User: The target is chloramphenicol acetyltransferase.

Target sequence: MGDHSTRAVWESGIFGEVDKLIIGKFCSIASGATFMLAGNQGHRHDWVSSFPFDVSRFGDKVKSGFERAGDTVIGNDVWIGSECVIMPGVKIGDGAVIGARTVVTKDVDPYSVVVGNPGQAIKKRFTEMQIEMLLEMKWWDWSIEILQENMDLMCSADIEALFERFRYFEK

Starting binder: MEEITIEVKSGRRVPVKVDMVDDDEIEVKVNDHTIVVPLDDDDDGEVEAVLRIVDDDDGEKVEVVVRVKR

Folding the sequences together gives this model.
Amino acid sequence: MGDHSTRAVWESGIFGEVDKLIIGKFCSIASGATFMLAGNQGHRHDWVSSFPFDVSRFGDKVKSGFERAGDTVIGNDVWIGSECVIMPGVKIGDGAVIGARTVVTKDVDPYSVVVGNPGQAIKKRFTEMQIEMLLEMKWWDWSIEILQENMDLMCSADIEALFERFRYFEK
Amino acid sequence: MEEITIEVKSGRRVPVKVDMVDDDEIEVKVNDHTIVVPLDDDDDGEVEAVLRIVDDDDGEKVEVVVRVKR
Repeated sequence: MGDHSTRAVWESGIFGEVDKLIIGKFCSIASGATFMLAGNQGHRHDWVSSFPFDVSRFGDKVKSGFERAGDTVIGNDVWIGSECVIMPGVKIGDGAVIGARTVVTKDVDPYSVVVGNPGQAIKKRFTEMQIEMLLEMKWWDWSIEILQENMDLMCSADIEALFERFRYFEK
Repeated sequence: MEEITIEVKSGRRVPVKVDMVDDDEIEVKVNDHTIVVPLDDDDDGEVEAVLRIVDDDDGEKVEVVVRVKR
């Protein structure tokens, strides 16, 4: 072990600067999904060199190219397929579906279906009116009792019927 | 049902692999290490799991904190 161990810890500032991965309610994440939390990992495509000289033998007085990307936020009712890669700092909206082996490079709107590398939205799961109903209901925040009472519709395609019940919940 | 927050504190850049096996637990992999955290349905609970590891190659410390909130 060389004397570079202290420099590696010092250079990143990692103990005081933490990007979080936040995963909302009722998400399903399949095997092999990878969340890249380290921002650019010290590589700058916009510098003369992309090599991270600060973590090399050149390094003691060399500035790090590291940039944080901010928190990675996965909404509610999100389904992430097998072996997806989620790039740092991405916000994935409620109800999104990410197809297997997708590389998500930018934010995903609610209820979008995203596939490919780079990930592209290919459709919405529902009509805009249905999406509006789902986002208004925010059923992922309902009590367990209310969800159980409405499981017949939760396990159906009938968003409108569920919304009609929701309109008459106590308020 | 629960909100999950994963913090990785490290002097170096590591990817985080997440797998929600059986919907009753979350599997979090960092480097060669795995944490399996139950997704608790208990109304009163916030679950926190902490893994602290030292990398064999260079002595870097990695701390992974997984929080599950009701």

Advisor: All structures and binding outcomes here are computed, not measured.

User: How is the thermodynamic favourability of binding affected by G11N, P15A and E48N? Binder loop residue G11 grazes target I14, P15 rests on target M36, and E48 has no lasting contact.

Advisor: It is predicted to go up, making this the best design so far. N11 reaches target F15, A15 keeps M36, and N48 stays clear. Binder V14 and V16 gain packing on target L37 and L21, respectively, which may outweigh lost hydrogen bonds to target S31 and A33. No substitution earns individual credit.

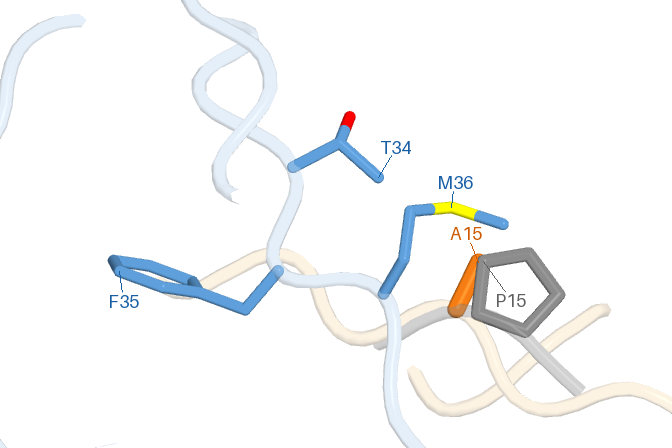
P15A beside target T34, F35 and M36, with the old side chain gray, the new one orange and target residues blue. Dashes in these pictures mark polar contacts in a single prediction; some don't hold up in repeat predictions, and the text doesn't count them.

User: How do M1F, K61Y and E63L change affinity? M1 lies against target F26, and the other two against target W10.

Advisor: They probably lower it sharply, so they are dropped. F1 keeps target F26, but Y61 loses contact and L63 moves to target F15. The binder shifts, and V14 and V16 lose their recently gained hydrophobic packing, a plausible cost.

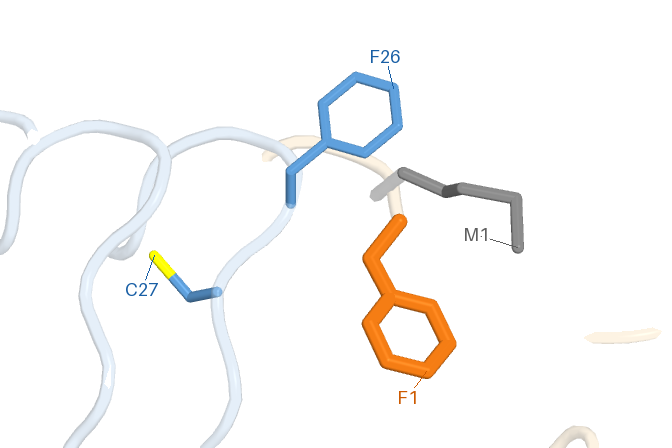
M1F with target F26 and C27.

User: Would S10M, R13F and V16N be a step backward? S10 skims target W10 and F15, and R13 makes a backbone hydrogen bond to target Q41. V16 pairs backbones with target F35 and touches L21 and L37.

Advisor: Yes, predicted binding worsens greatly, and no reliable placement emerges. Putting polar asparagine against two leucines is a likely problem, though the other substitutions may contribute.

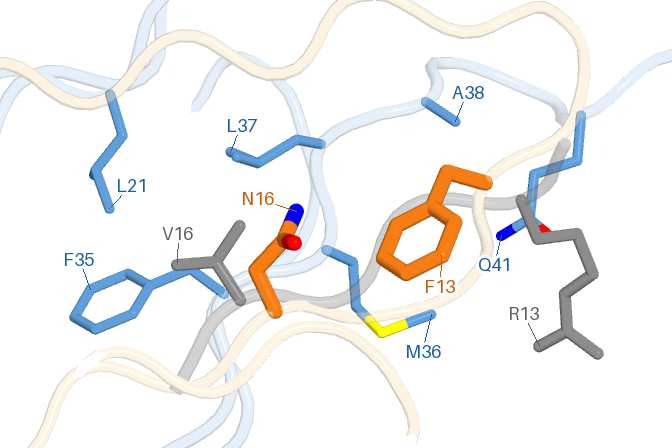
V16N and R13F near target L21, F35, M36, L37 and Q41.

User: What's the effect of M1G and R13Q? The old residues contact target F26 and Q41, respectively.

Advisor: Neutral, by prediction, so the best design so far stands. G1 only brushes target K25 and F26, while Q13 keeps the Q41 bond and adds M36. Either both side chains are replaceable or their effects cancel.

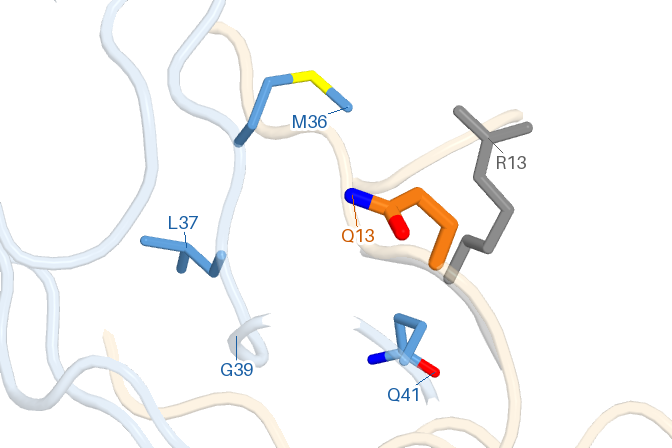
R13Q with target M36, L37, G39 and Q41.

User: Tell me what I4M, M20N and D56P do to affinity. I4 pairs backbones with target I23, M20 grazes target C27, and D56 has no regular partner.

Advisor: They lower it in the model and are discarded. M4 keeps the pairing and adds packing on target I23, while N20 and P56 make no persistent contact. The binder moves and V16 leaves target L21, perhaps cancelling any local gain.

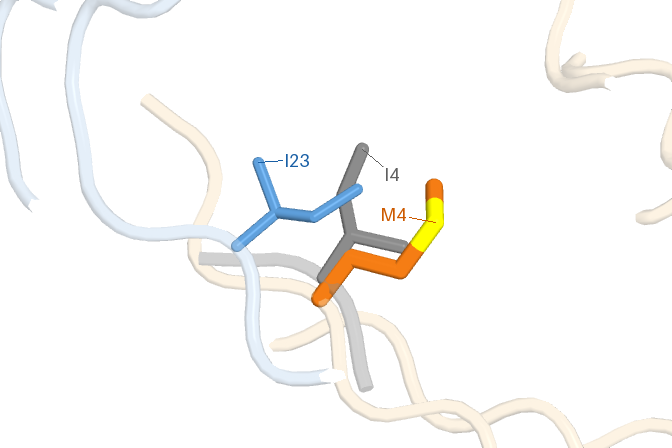
I4M beside target I23.

User: How is binding favourability affected by M1Q, E3D and I4D? M1 meets target F26, E3 skims target I22 through K25, and I4 pairs with I23.

Advisor: It is predicted to fall steeply, with no dependable docking arrangement. Aspartate is a poor strand former, so two in succession may undermine the pairing with target I23.

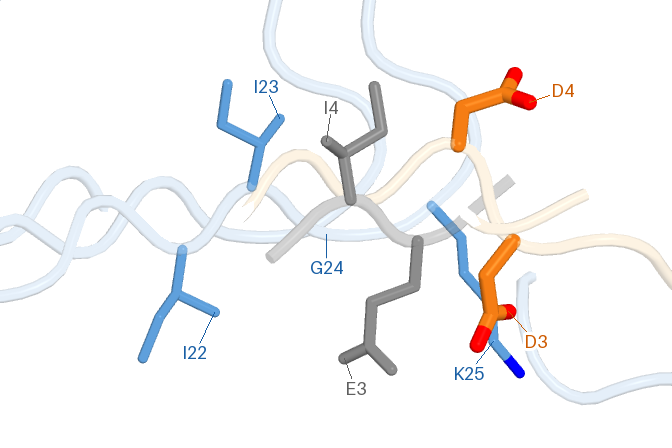
E3D and I4D near target I22, I23, G24 and K25.

User: How do K9L, N11I and V62I change affinity? K9 contacts target W10 and V18, N11 contacts target F15, and V62 brushes W10.

Advisor: They probably reduce it greatly and are left behind. L9 trades target W10 for F15, I11 moves to target F66, and I62 still only brushes W10. The binder repositions, losing R13's bond to target Q41 and V16's packing on L21. Greasier side chains may encourage a poorer fit here.

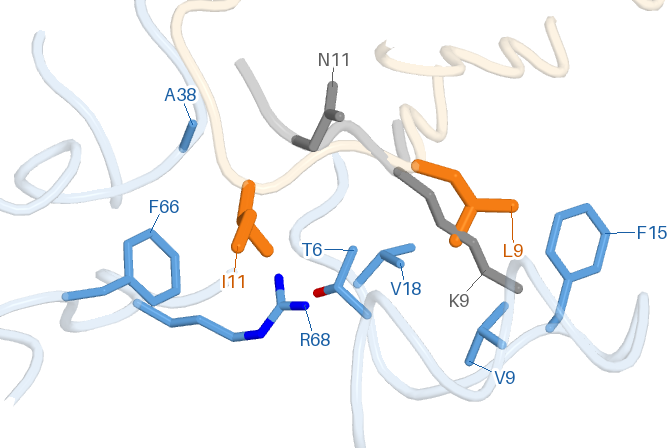
K9L and N11I with target residues including F15, V18 and F66.

User: Would I6Y and R70G be a step backward? I6 both pairs with and leans on target L21, while R70 has no stable contact.

Advisor: Yes, computed binding is much worse. Y6 keeps target L21 and adds I23, and G70 grazes target K25. These contacts don't explain the drop, though tyrosine may be too bulky here.

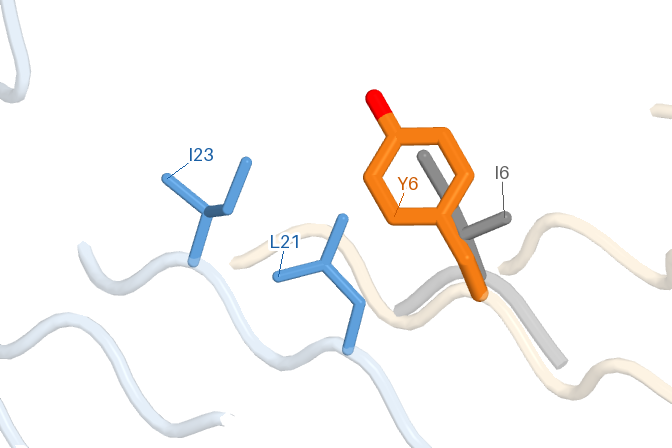
I6Y with target L21 and I23.

User: What's the effect of E3D, R12I and I53L? E3 skims target I22 through K25, R12 grazes target Q41, and I53 stays off the target.

Advisor: Negative, and strongly so in the prediction. D3 settles against target K25, while I12 and L53 lack lasting contacts. Binder V14 and V16 lose target L37 and L21, suggesting a disturbed second strand. The variant is dropped.

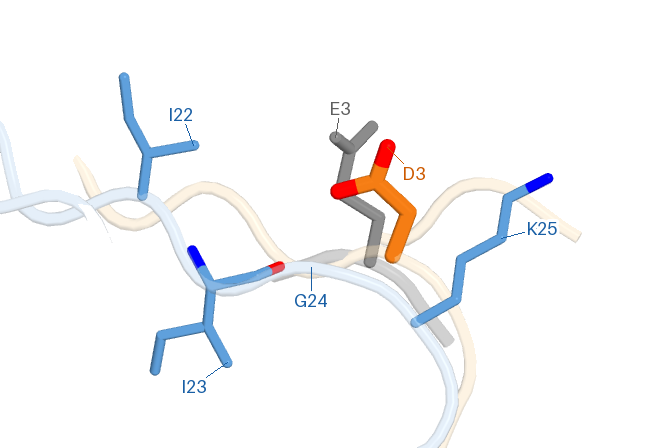
E3D alongside target I22, I23, G24 and K25.

User: Tell me what V54H and V65I do to affinity. V54 rests on target A8, and V65 has no consistent contact.

Advisor: They raise predicted affinity, and this becomes the best design so far. Neither new residue touches the target steadily, and binder K61 loses target W10, so the contacts leave the gain unexplained.

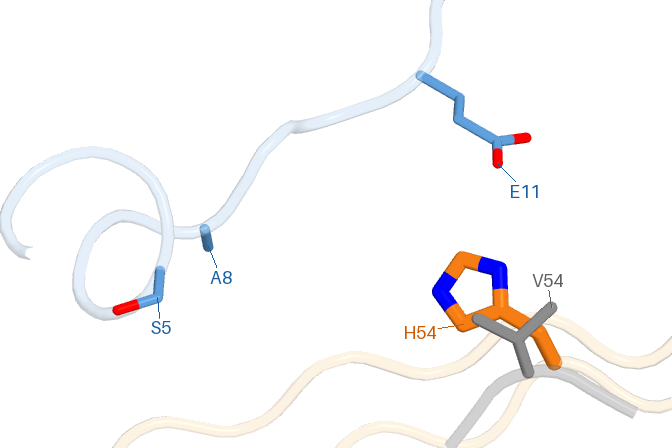
V54H near target S5, A8 and E11.

User: How is binding favourability affected by K9V and V18M? K9 now lies against target F15, and binder V18 against target I23.

Advisor: It goes down in the prediction, so neither is kept. V9 touches target W10, F15 and V18, and M18 retains target I23. The broader contact doesn't account for the loss, but lysine's reach or charge may matter.

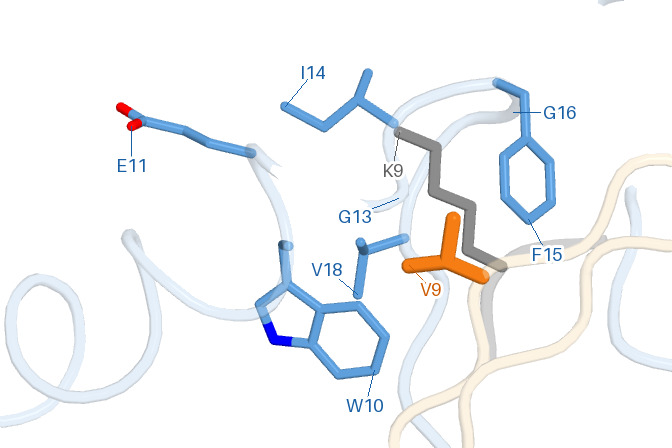
K9V with target residues including W10, F15 and V18.

User: How do K9N and N11V change affinity? Both old residues contact target F15.

Advisor: They probably lower it and are set aside. N9 touches target W10, F15 and V18, V11 keeps F15, and the binder shifts. Hydrophobic and polar replacements for K9 have now both accompanied predicted losses, suggesting lysine suits this spot, although it never changes alone.

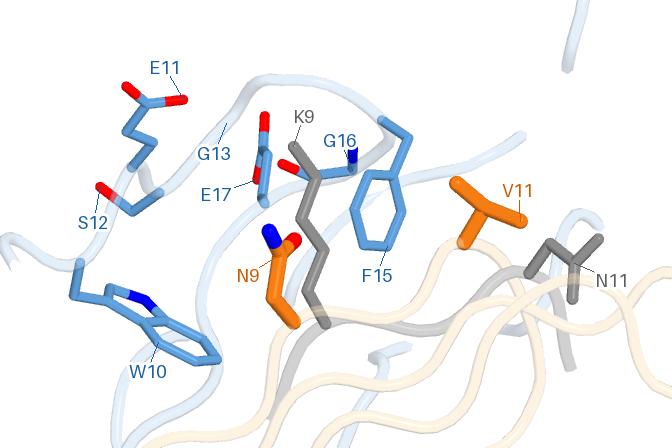
K9N and N11V with target residues including W10, F15 and E17.

User: Would E2L and R13Q be a step backward? E2 skims target I23 through K25, and R13 lies against target M36 and Q41.

Advisor: No, a predicted step forward, giving a new best design so far. L2 remains peripheral. Q13 keeps both contacts, adds target G39 and N40, and hydrogen-bonds to G39's backbone. Binder N48 also bonds to target T6's backbone. Glutamine's amide seems suited to this loop, but R13Q was neutral alongside M1G, so it cannot take sole credit.

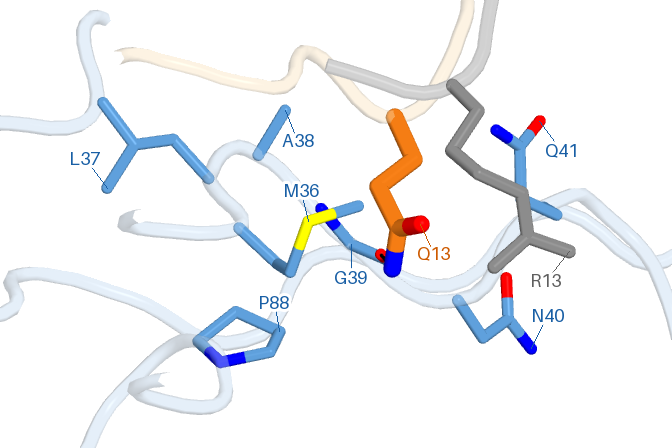
R13Q with target residues including M36, G39, N40 and Q41.

User: What's the effect of I6A, V8A and L51A? I6 pairs with and leans on target L21, V8 pairs with target D19, and L51 has no regular contact.

Advisor: Negative, with a large predicted loss. A6 and A8 lose those pairings, and A51 merely grazes target T6. The first strand slips, so binder L2 replaces I4 opposite target I23. Branched side chains probably help hold it in register. The variant is discarded.

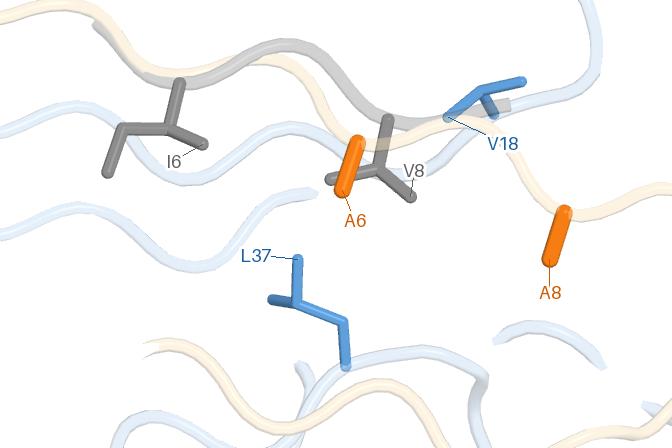
I6A and V8A near target V18 and L37, with the old binder overlaid on the new pose.

User: Tell me what S10D and R52E do to affinity. S10 brushes target A38 and F66, and R52 brushes target V9 and E11.

Advisor: They lower predicted affinity greatly and are dropped. Neither new residue holds a contact, the binder moves, and Q13 loses its bond to target G39. Added negative charge may be unwelcome near acidic target residues such as E11.

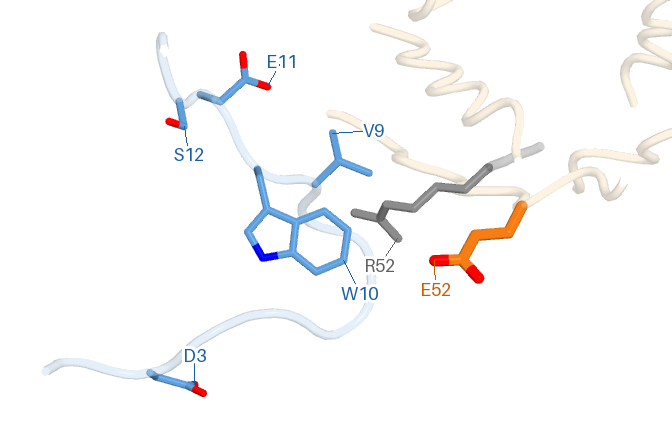
R52E near target D3, V9, W10, E11 and S12.

User: How is binding favourability affected by L2F, A15P and K17E? L2 skims target I23 through F26, A15 rests on target M36, and K17 on target T34.

Advisor: It is predicted to be essentially unaffected, so these are not adopted. F2 stays peripheral, P15 keeps target M36, and E17 moves to target G32. These positions seem tolerant, and restoring proline hints that P15A was not essential to the earlier gain.

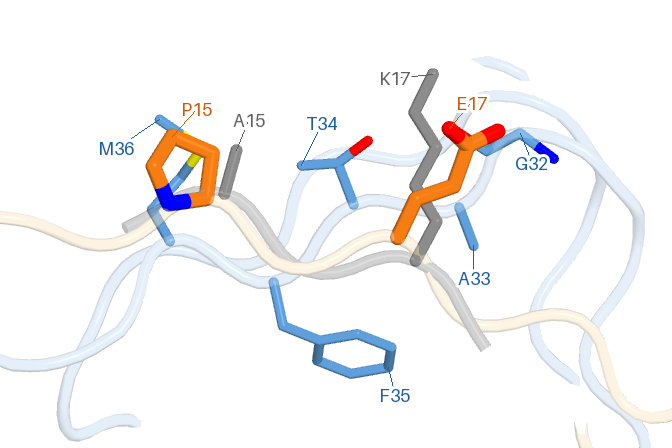
K17E and A15P along target G32 through M36.

User: Which design is best overall?

Advisor: The one carrying E2L, G11N, R13Q, P15A, E48N, V54H and V65I. It has a confidently modelled interface and is predicted to bind far better than the start.

Final sequence: MLEITIEVKSNRQVAVKVDMVDDDEIEVKVNDHTIVVPLDDDDDGEVNAVLRIHDDDDGEKVEVIVRVKR

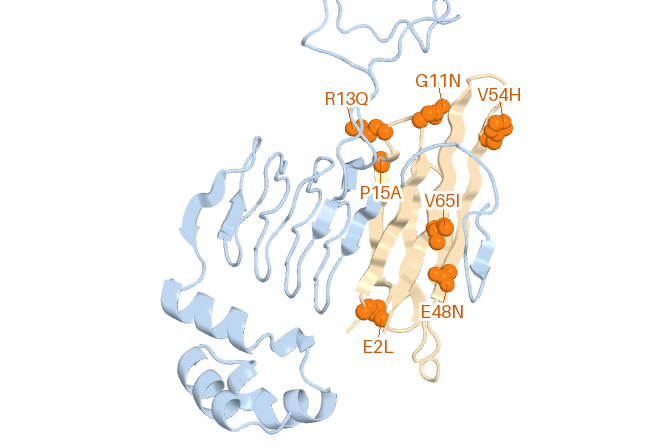
The final complex, with the target pale blue, the binder pale orange and side chains that differ from the start as orange spheres.

User: What does this target want from a binder?

Advisor: The predictions favour two strands paired with the target's backbone. Binder I4, I6 and V8 pair with target I23, L21 and D19, while binder V14 and V16 pair with target L37 and F35. These positions seem to want branched hydrophobic side chains, especially I6 against L21 and V16 against L37.

Around them, the predictions favour lysine at binder position 9, beside target W10, I14 and V18, and polar residues at 11 and 13, with Q13 bonding to target G39. Binder N48, E63, I65 and R67 add contacts along target T6 through W10.

Based mostly on combined substitutions, they argue against aspartate at 3 or 4, tyrosine at 6, alanine at 6 and 8, asparagine at 16, replacing K9, and acids at 10 and 52. Extra contacts alone do not ensure better predicted binding, particularly when the binder shifts to make them.